Q: The target is a metallopeptidase family protein from the Terrabacteria group, possibly a single domain of it, and the binder is a nanobody. All structures and binding outcomes discussed here are computed predictions; none has been measured.
Target sequence: MFSPSQITLDDFQELVEEALLTLPDEISSVMDNVAVTVAEHPSAAQRRAVRLKPGQALYGLYQGVPLTRRATNYGMVPPDRITIFMYPMVYNHHTPEAIRRQVRRTVLHEIGHHFGMDEDHLRRLGY
Starting binder sequence: QVQLQESGGGLVQAGGSLRLSCAASGNILNAKSAGWYRQAPGKEREFVAAILSRGRTTYADSVKGRFTISRDNAKNTVYLQMNSLKPEDTAVYYCASNLRFYWGQGTQVTVSS

Here is the predicted structure of the unmutated complex.
Amino acid sequence: MFSPSQITLDDFQELVEEALLTLPDEISSVMDNVAVTVAEHPSAAQRRAVRLKPGQALYGLYQGVPLTRRATNYGMVPPDRITIFMYPMVYNHHTPEAIRRQVRRTVLHEIGHHFGMDEDHLRRLGY
Amino acid sequence: QVQLQESGGGLVQAGGSLRLSCAASGNILNAKSAGWYRQAPGKEREFVAAILSRGRTTYADSVKGRFTISRDNAKNTVYLQMNSLKPEDTAVYYCASNLRFYWGQGTQVTVSS
């Protein structure tokens, strides 16, 4: 067990990396151009985008730009990204194991919903 | 564009050793962590070893003490040293960049009894 005041963003990055090692192959294969990043808190823009209510925790957020709007090759198209938010996560989950489990769950849900997987499908992937 | 190329697989007798290499194309070390996975016929791909962004290593229980992952950032290459090989280690070995989920084409390792 550790407290939120004892964890650094770098420590949290390692917990996220560990959780990603064992994602089901079906999920890993669709993340080909998806960057996974960490941040301390959701930004104001991110909170508005999901209509986050006061007191609600946001553990992760998938953000992407359809490739069809960039098909002209004007410049590099940034990859889609999932951001995992440290303080919401560590405030509500108090061991490395619990955090890794919640990170895995968060990624499966964000990727699954983005690529059209329902909850039964995600459950079959071992979530 | 990142491409991963595994090499070093082959046929080896039980108790032997092999060293796998995974070279990333390009001159940019963008991978923050790297890993090795394997898939035996009729089985799902399984985790073998990873080296994390800050250099910490982790291993599947079945290979701890026998396999060592390492990275040479100057060569943009990740290695898997496999010692005391067993027939159960027979599989196609894949390297991956786990934060971007890039995979190589795989290299066959066959351990004969």
The starting binder is the first reference. The first trial makes one change in CDR2, p.Arg56Gly, counting residues sequentially along the chain. What is the expected binding outcome?

A: Likely much impaired relative to the reference. In the reference, the binder's Arg56 forms salt bridges with the target's Glu14 and Glu18 and lies against Glu18. Glycine has no side chain to replace any of that, and the model no longer places the residue with confidence. The likely reason is the lost positive charge facing two acids. The reference stays as it was.

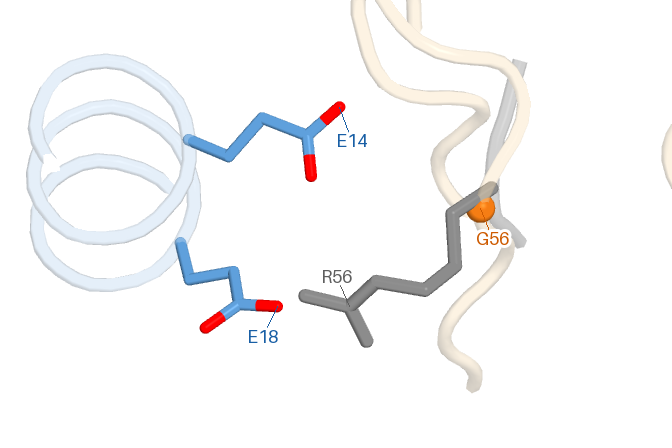
Close-up of p.Arg56Gly, with the old side chain in gray, the new residue in orange and the target's Glu14 and Glu18 in blue. Dashes in these pictures mark polar contacts in a single prediction; the text counts only contacts that most of the models share.

Q: The second trial combines two CDR2 changes, p.Leu52Phe and p.Arg54Asn, with p.Leu99Gly in CDR3. Where does this variant stand?

A: Far behind the reference, by prediction. Before the changes, Leu52 rests on the target's Glu18, Arg54 contacts Asp10 and forms a salt bridge with Asp11, and Leu99 covers Glu17. Afterwards none of the three has a reliable modelled position. Asparagine cannot keep Arg54's charge pairing, which may contribute, but the trial cannot divide the blame. The reference is unchanged.

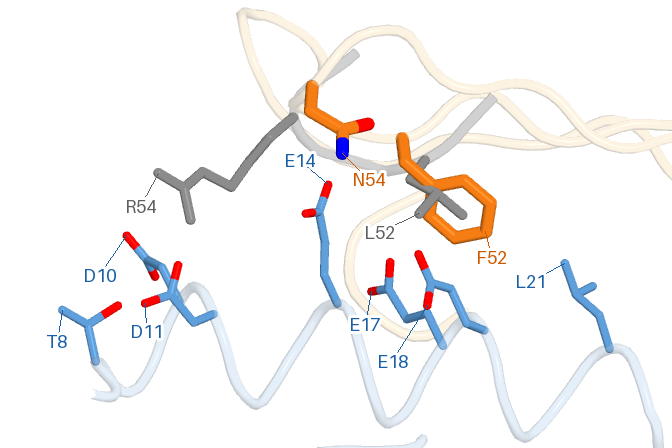
Close-up of p.Leu52Phe and p.Arg54Asn, with target residues including Asp10, Asp11, Glu14, Glu17 and Glu18.

Q: Next come p.Leu52Arg in CDR2 and p.Leu99Ile in CDR3. Is their joint effect on affinity positive, negative or null?

A: Negative, and strongly so, in the prediction. Leu52 and Leu99 start out against the target's Glu18 and Glu17 respectively, and neither replacement is placed confidently. An arginine near acids might look attractive on charge alone, so charge does not explain this result. Nor can the pair show whether the arginine, the isoleucine or both are at fault. The reference stays put.

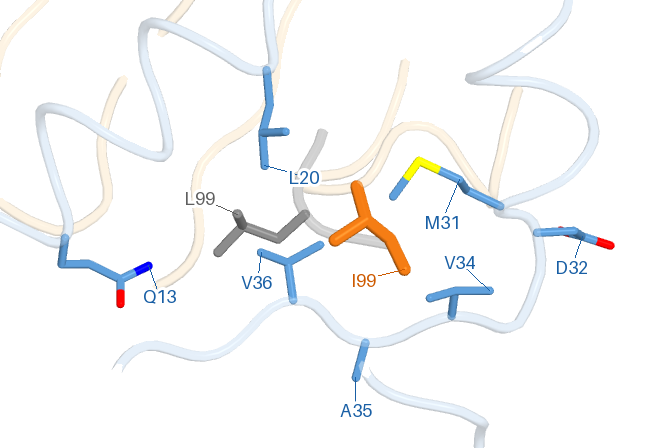
Close-up of p.Leu99Ile, the variant laid onto the earlier design's pose, with target residues including Leu20, Met31, Val34, Ala35 and Val36.

Q: The fourth trial is a single CDR3 change, p.Phe101Asp. What outcome is expected?

A: Binding is likely much impaired relative to the reference. The binder's Phe101 packs against the target's Leu20 and Met31, both hydrophobic. Aspartate is smaller and charged, so it probably suits that greasy surface badly, and the model finds no dependable placement for it. Because this change is made alone, the predicted loss belongs to it. The reference keeps Phe101.

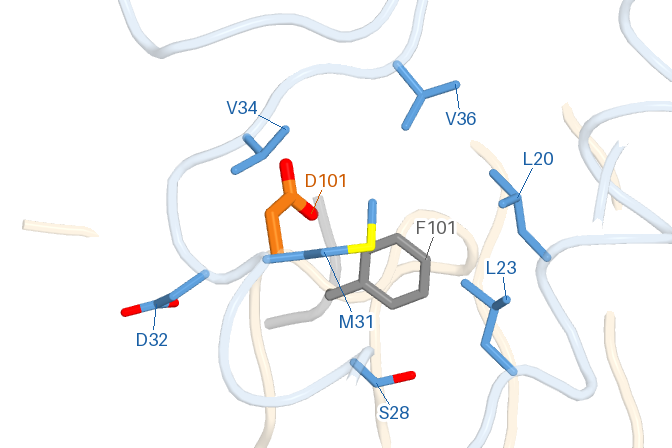
Close-up of p.Phe101Asp, the variant laid onto the earlier design's pose, with target residues including Leu20, Leu23, Met31, Val34 and Val36.

Q: The fifth trial has p.Ala50Gln and p.Arg54Tyr in CDR2, plus p.Leu99Pro in CDR3. Where does it stand?

A: Well behind the reference, the prediction says. Ala50 is a small residue against the target's Leu21, Arg54 pairs with Asp11 and touches Asp10, and Leu99 sits on Glu17. All three new residues lack a trustworthy modelled position. Tyrosine is aromatic but carries no positive charge for the aspartates, a possible part of the problem; the separate contributions remain unknown. The reference does not change.

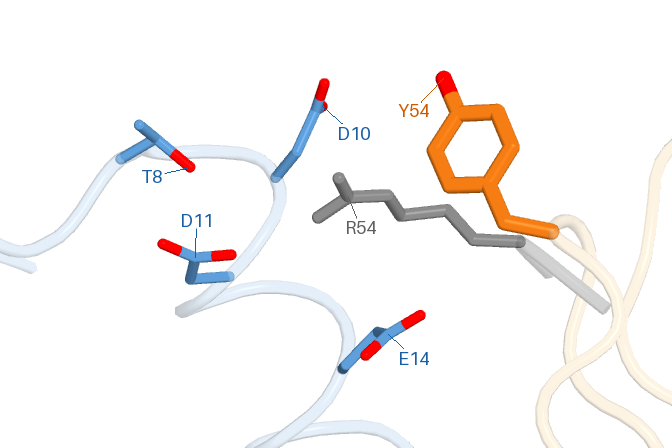
Close-up of p.Arg54Tyr, the variant laid onto the earlier design's pose, with the target's Thr8, Asp10, Asp11 and Glu14.

Q: Now p.Ser33Arg in CDR1 is joined by p.Asn98Arg and p.Phe101Leu in CDR3. Is the effect positive, negative or null?

A: Negative again, by a large predicted margin. Ser33 only grazes the target's Glu17 in the reference, and Asn98 has no stable contact, while Phe101 packs on Leu20 and Met31. Leucine remains hydrophobic but is smaller than phenylalanine and not aromatic, so a poorer fill is conceivable. The two added arginines are equally open to suspicion. With no confident placement for any of the three, the cause stays unresolved, and so does the reference's composition: nothing is carried forward.

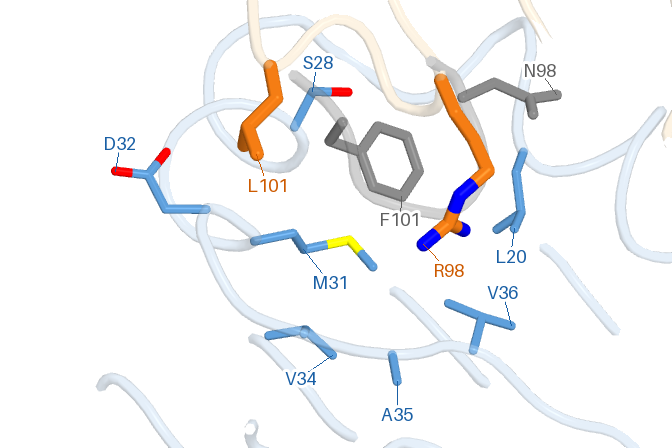
Close-up of p.Phe101Leu and p.Asn98Arg, with target residues including Leu20, Met31, Val34, Ala35 and Val36.

Q: The seventh trial changes one residue near the end of CDR3, p.Tyr102Phe. What is the expected outcome?

A: Likely comparable to the reference. Tyr102 makes only slight contact with the target's Asn33; Phe102 packs against Asn33 and Pro79. Elsewhere, Arg54 gains packing on Asp11, but the Tyr37 side chain loses its hydrogen bond to the backbone of Leu21, and the binder's Glu44 comes near Asp25, a like charge. These gains and losses may roughly offset one another. The change is not adopted.

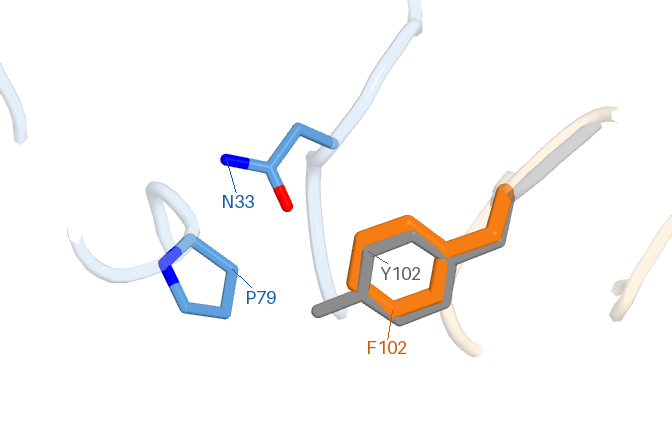
Close-up of p.Tyr102Phe, the old binder laid onto the new pose, with the target's Asn33 and Pro79.

Q: So Tyr102 remains. The next trial pairs p.Leu52Arg with p.Ser53Asp, neighbours in CDR2. Where does the variant stand?

A: Far behind the reference, as modelled. Leu52 normally packs on the target's Glu18, while Ser53 hydrogen-bonds to Glu17 through both its backbone and its side chain. Neither new residue is located with confidence. Aspartate brings a negative charge towards Glu17, so repulsion is a reasonable suspect, though Leu52 is altered at the same time. The reference retains both original residues.

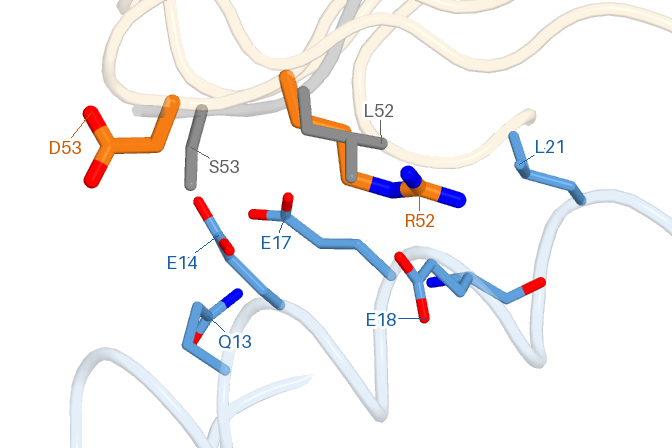
Close-up of p.Leu52Arg and p.Ser53Asp, the variant laid onto the earlier design's pose, with target residues including Glu14, Glu17, Glu18 and Leu21.

Q: Trial nine makes p.Arg56Gln in CDR2 with p.Asn98Asp and p.Leu99Gly in CDR3. Is the effect on affinity positive, negative or null?

A: The predicted effect is negative and large. Arg56 holds salt bridges to the target's Glu14 and Glu18, and Leu99 packs on Glu17; Asn98 has no steady contact to lose. Glutamine is polar but uncharged, so it cannot keep the salt bridges, which plausibly matters. The model gives no firm position for any of the new residues, and the three effects cannot be separated. The reference carries on unaltered.

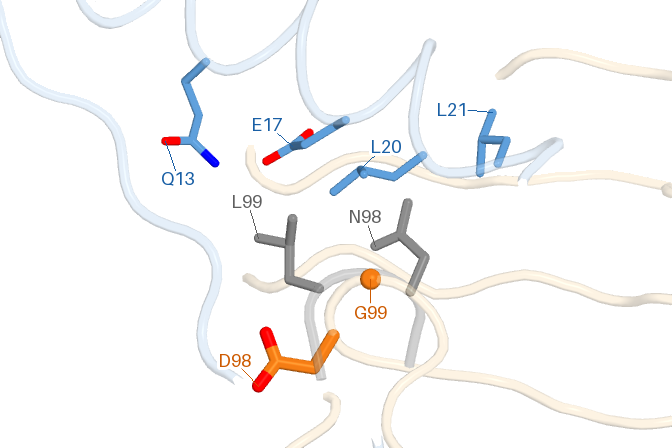
Close-up of p.Asn98Asp and p.Leu99Gly, the variant laid onto the earlier design's pose, with the target's Gln13, Glu17, Leu20 and Leu21.

Q: Three CDR2 changes follow: p.Ser53Asp, p.Arg56Met and p.Thr58Val. What is expected of binding?

A: It is likely much impaired relative to the reference. Ser53's hydrogen bonds to the target's Glu17 and Arg56's salt bridges to Glu14 and Glu18 are both put at risk; Thr58 has only a marginal contact with Leu21. Together, the first two changes make the binder more negative opposite acids, a likely handicap. Still, the confident pose is lost for the whole set, so no single change can be held responsible. The reference stands.

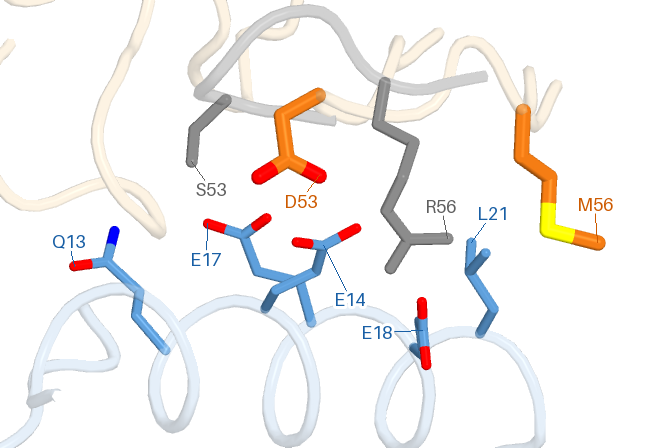
Close-up of p.Ser53Asp and p.Arg56Met, with target residues including Glu14, Glu17, Glu18 and Leu21.

Q: The eleventh trial has p.Arg54His and p.Arg56Tyr in CDR2, and p.Tyr102His in CDR3. Where does it stand?

A: Far behind the reference in the predictions. The two arginines pair with the target's Asp11 and with Glu14 and Glu18, whereas Tyr102 lies at the edge, near Asn33. Tyrosine is neutral and histidine is at best a weaker source of positive charge, so weakened charge pairing is a fair inference. Their new positions are uncertain, as is the share due to each change. Both arginines and Tyr102 stay in the reference.

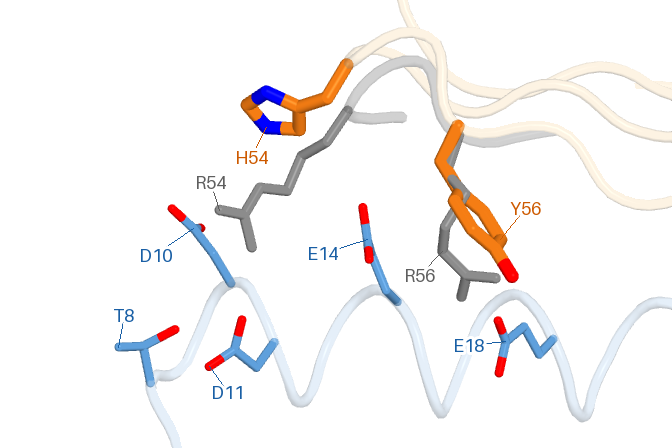
Close-up of p.Arg54His and p.Arg56Tyr, the variant laid onto the earlier design's pose, with target residues including Asp10, Asp11, Glu14 and Glu18.

Q: Next is p.Leu99Asn alone, in CDR3. Is its effect positive, negative or null?

A: Positive, by prediction. Leu99 packs on the target's Glu17; Asn99 instead packs on Leu20, and its side chain hydrogen-bonds to the backbone of Val36. Other contacts appear too: Arg54's backbone bonds to Glu14, Arg100's side chain bonds to the backbone of Leu21, and Phe101 reaches Ala35. Asparagine's polar side chain can make a hydrogen bond that leucine's cannot, which may help. This variant becomes the reference.

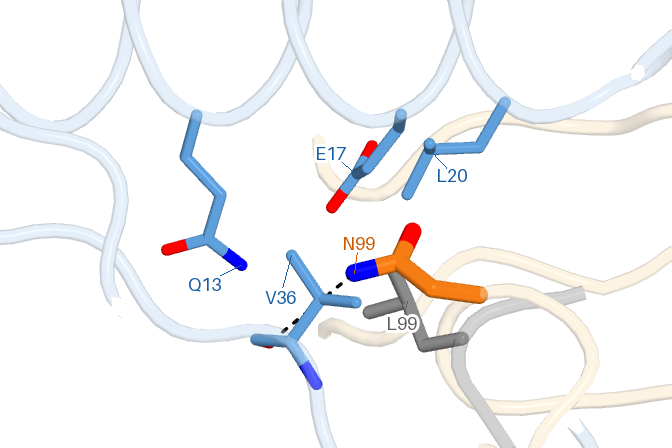
Close-up of p.Leu99Asn, with the target's Gln13, Glu17, Leu20 and Val36.

Q: With Asn99 in place, the next trial makes a single CDR2 change, p.Leu52Trp. What outcome is expected?

A: Likely much impaired relative to the new reference. There, Leu52 packs on the target's Glu14. Tryptophan is also hydrophobic but far bulkier, and the model cannot settle it confidently. Excess size is the simplest inference. As the only change, it bears the predicted loss by itself. Leu52 is kept, along with Asn99.

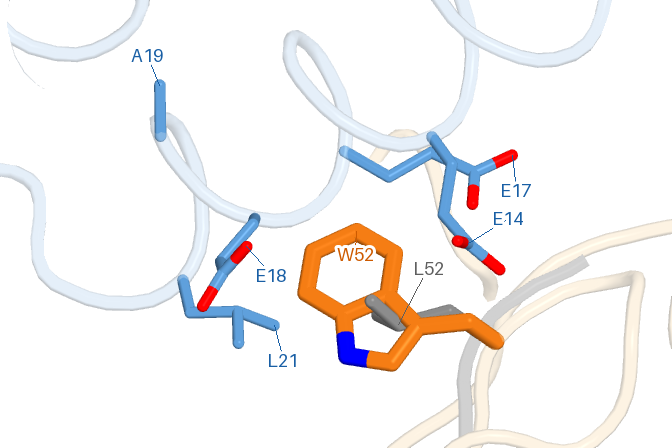
Close-up of p.Leu52Trp, the variant laid onto the earlier design's pose, with target residues including Glu14, Glu17, Glu18 and Leu21.

Q: Now p.Ser33Thr in CDR1 is combined with p.Leu52Ala and p.Arg56Asp in CDR2. Where does the variant stand?

A: A long way behind the reference, according to the model. Ser33 packs on the target's Glu17, Leu52 on Glu14, and Arg56 bridges Glu14 and Glu18. Aspartate reverses the charge facing those two glutamates, so repulsion is probably involved. Alanine also shortens position 52, however, and the three changes are not tested apart. None has a confident new placement, and none is carried forward.

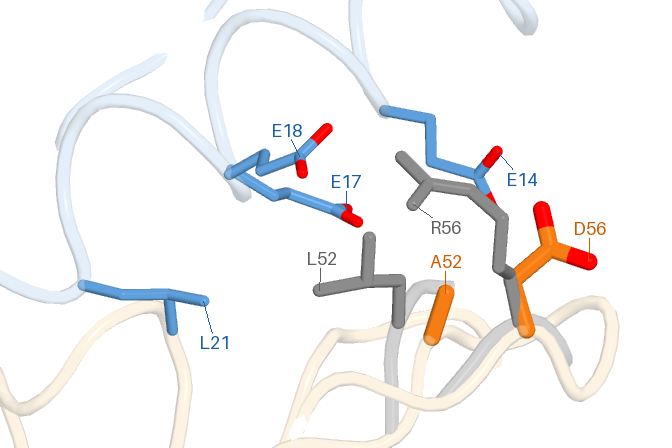
Close-up of p.Arg56Asp and p.Leu52Ala, the variant laid onto the earlier design's pose, with the target's Glu14, Glu17, Glu18 and Leu21.

Q: The next trial pairs p.Arg56Lys in CDR2 with p.Arg100Tyr in CDR3. Is the effect positive, negative or null?

A: Positive, in the prediction. Lys56 keeps the salt bridge to the target's Glu18 but not the one to Glu14, which Arg54 now takes up. Arg100 had hydrogen bonds to Ser28 and to the backbones of Leu20 and Leu21; Tyr100 exchanges them for packing on Ala35 and a backbone-to-backbone bond with Asn33. Lysine preserves the positive charge, which fits the acidic surroundings, but the gain belongs to the pair. Both changes join Asn99 in the reference.

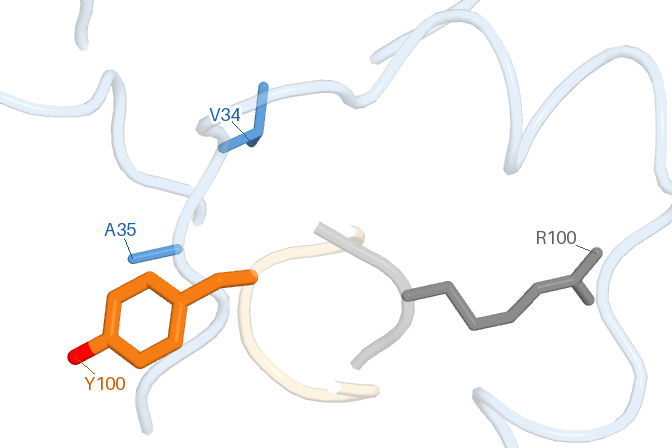
Close-up of p.Arg100Tyr, the old binder laid onto the new pose, with the target's Val34 and Ala35.

Q: From that reference, the trial makes p.Ser33Gln in CDR1 with p.Asn99Leu and p.Tyr102Leu in CDR3, so position 99 returns to its starting residue. What is expected?

A: Binding is likely improved relative to the reference. Gln33 still packs on the target's Glu17, and Leu99 packs there too while keeping the backbone-to-backbone bond with Val36. Leu102 gives up Tyr102's contacts with Asn33. Meanwhile Tyr37 regains its bond to the backbone of Leu21, and Phe101 gains Val34 but loses Leu20 and Ser28. The longer Gln33 may cover Glu17 better than serine, though the trio's gain cannot be assigned to any one member. All three changes are carried forward.

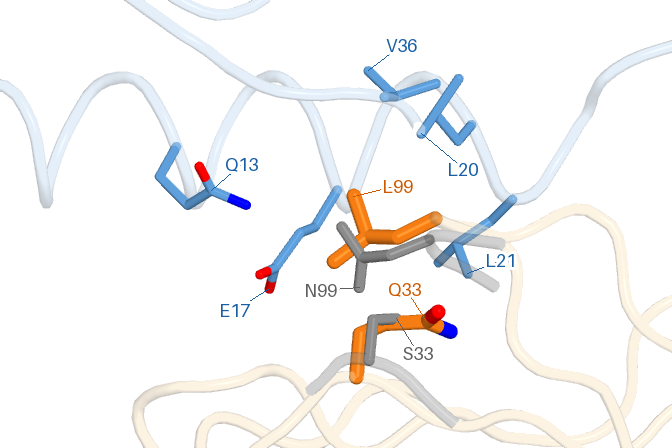
Close-up of p.Asn99Leu and p.Ser33Gln, with target residues including Glu17, Leu20, Leu21 and Val36.

Q: Against this newest reference, p.Leu52Asn in CDR2 is tried with p.Tyr100Glu in CDR3. Where does the variant stand?

A: Far behind the reference, by prediction. Leu52 now packs across the target's Glu14, Glu17 and Glu18, and Tyr100 packs on Ala35. Both replacements are more polar, a plausible mismatch for packing contacts, and neither has a confident position. Which one does more harm is unknown. The reference keeps Leu52 and Tyr100.

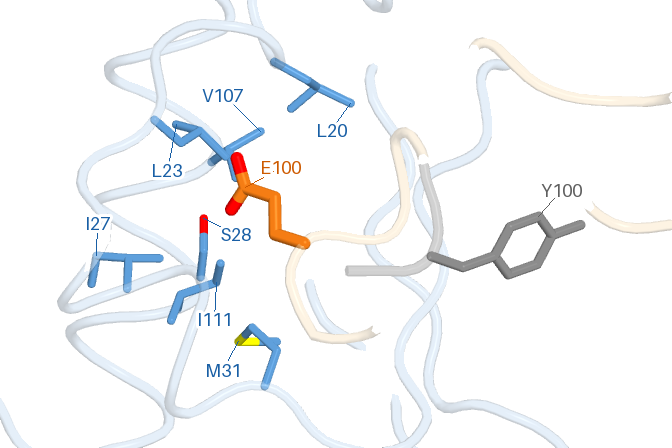
Close-up of p.Tyr100Glu, the variant laid onto the earlier design's pose, with target residues including Leu20, Leu23, Met31, Val107 and Ile111.

Q: Which design is the overall best, then, and how does it differ from the start?

A: It is the variant from the p.Ser33Gln, p.Asn99Leu and p.Tyr102Leu trial, predicted to bind far better than the starting binder. It differs at four positions: Gln33, Lys56, Tyr100 and Leu102. Position 99 is leucine again.
Final binder sequence: QVQLQESGGGLVQAGGSLRLSCAASGNILNAKQAGWYRQAPGKEREFVAAILSRGKTTYADSVKGRFTISRDNAKNTVYLQMNSLKPEDTAVYYCASNLYFLWGQGTQVTVSS

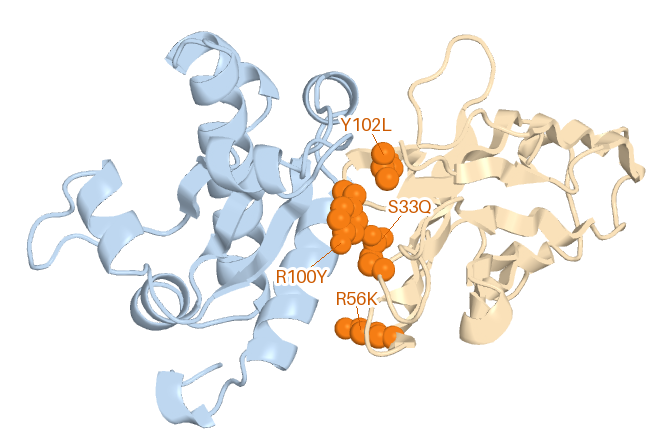
The whole final complex, with the target in pale blue, the binder in pale orange and the side chains that differ from the start as orange spheres.

Q: What does this target want from a binder?

A: The predictions favor positive charge opposite its acidic helical surface. Position 56 does best as arginine or lysine, facing Glu14 and Glu18: glycine alone is predicted to be very costly, and neutral or acidic replacements fail in every combination tried. Arg54 serves Asp10, Asp11 and Glu14, though its replacements are only tested alongside other changes.

Among those acids, position 52 favors leucine. Tryptophan fails alone, and phenylalanine, arginine, alanine and asparagine fail in company. Ser53 is best left to hydrogen-bond with Glu17; both trials with aspartate there fail, but never as a lone change.

The other need is a hydrophobic CDR3. Phe101 packs on Leu23, Met31, Val34, Val36 and Ile111 in the final model, and aspartate there is harmful by itself. Tyr100 suits Ala35, though its benefit is seen only in a pair. Position 99 accepts leucine or asparagine depending on its surroundings; glycine, proline and isoleucine appear only in failing combinations. Position 102 looks more forgiving: phenylalanine is neutral there and leucine belongs to an improved trio. Gln33 over Glu17 is promising but likewise unisolated.

The framework contributes as well, with Arg45 pairing with Asp25 and Tyr37 and Phe47 meeting Leu21; these positions are never varied, so keeping them is the cautious choice. Above all, the predictions warn against adding negative charge near the glutamates, swapping Leu52, or placing a charge where Phe101 sits.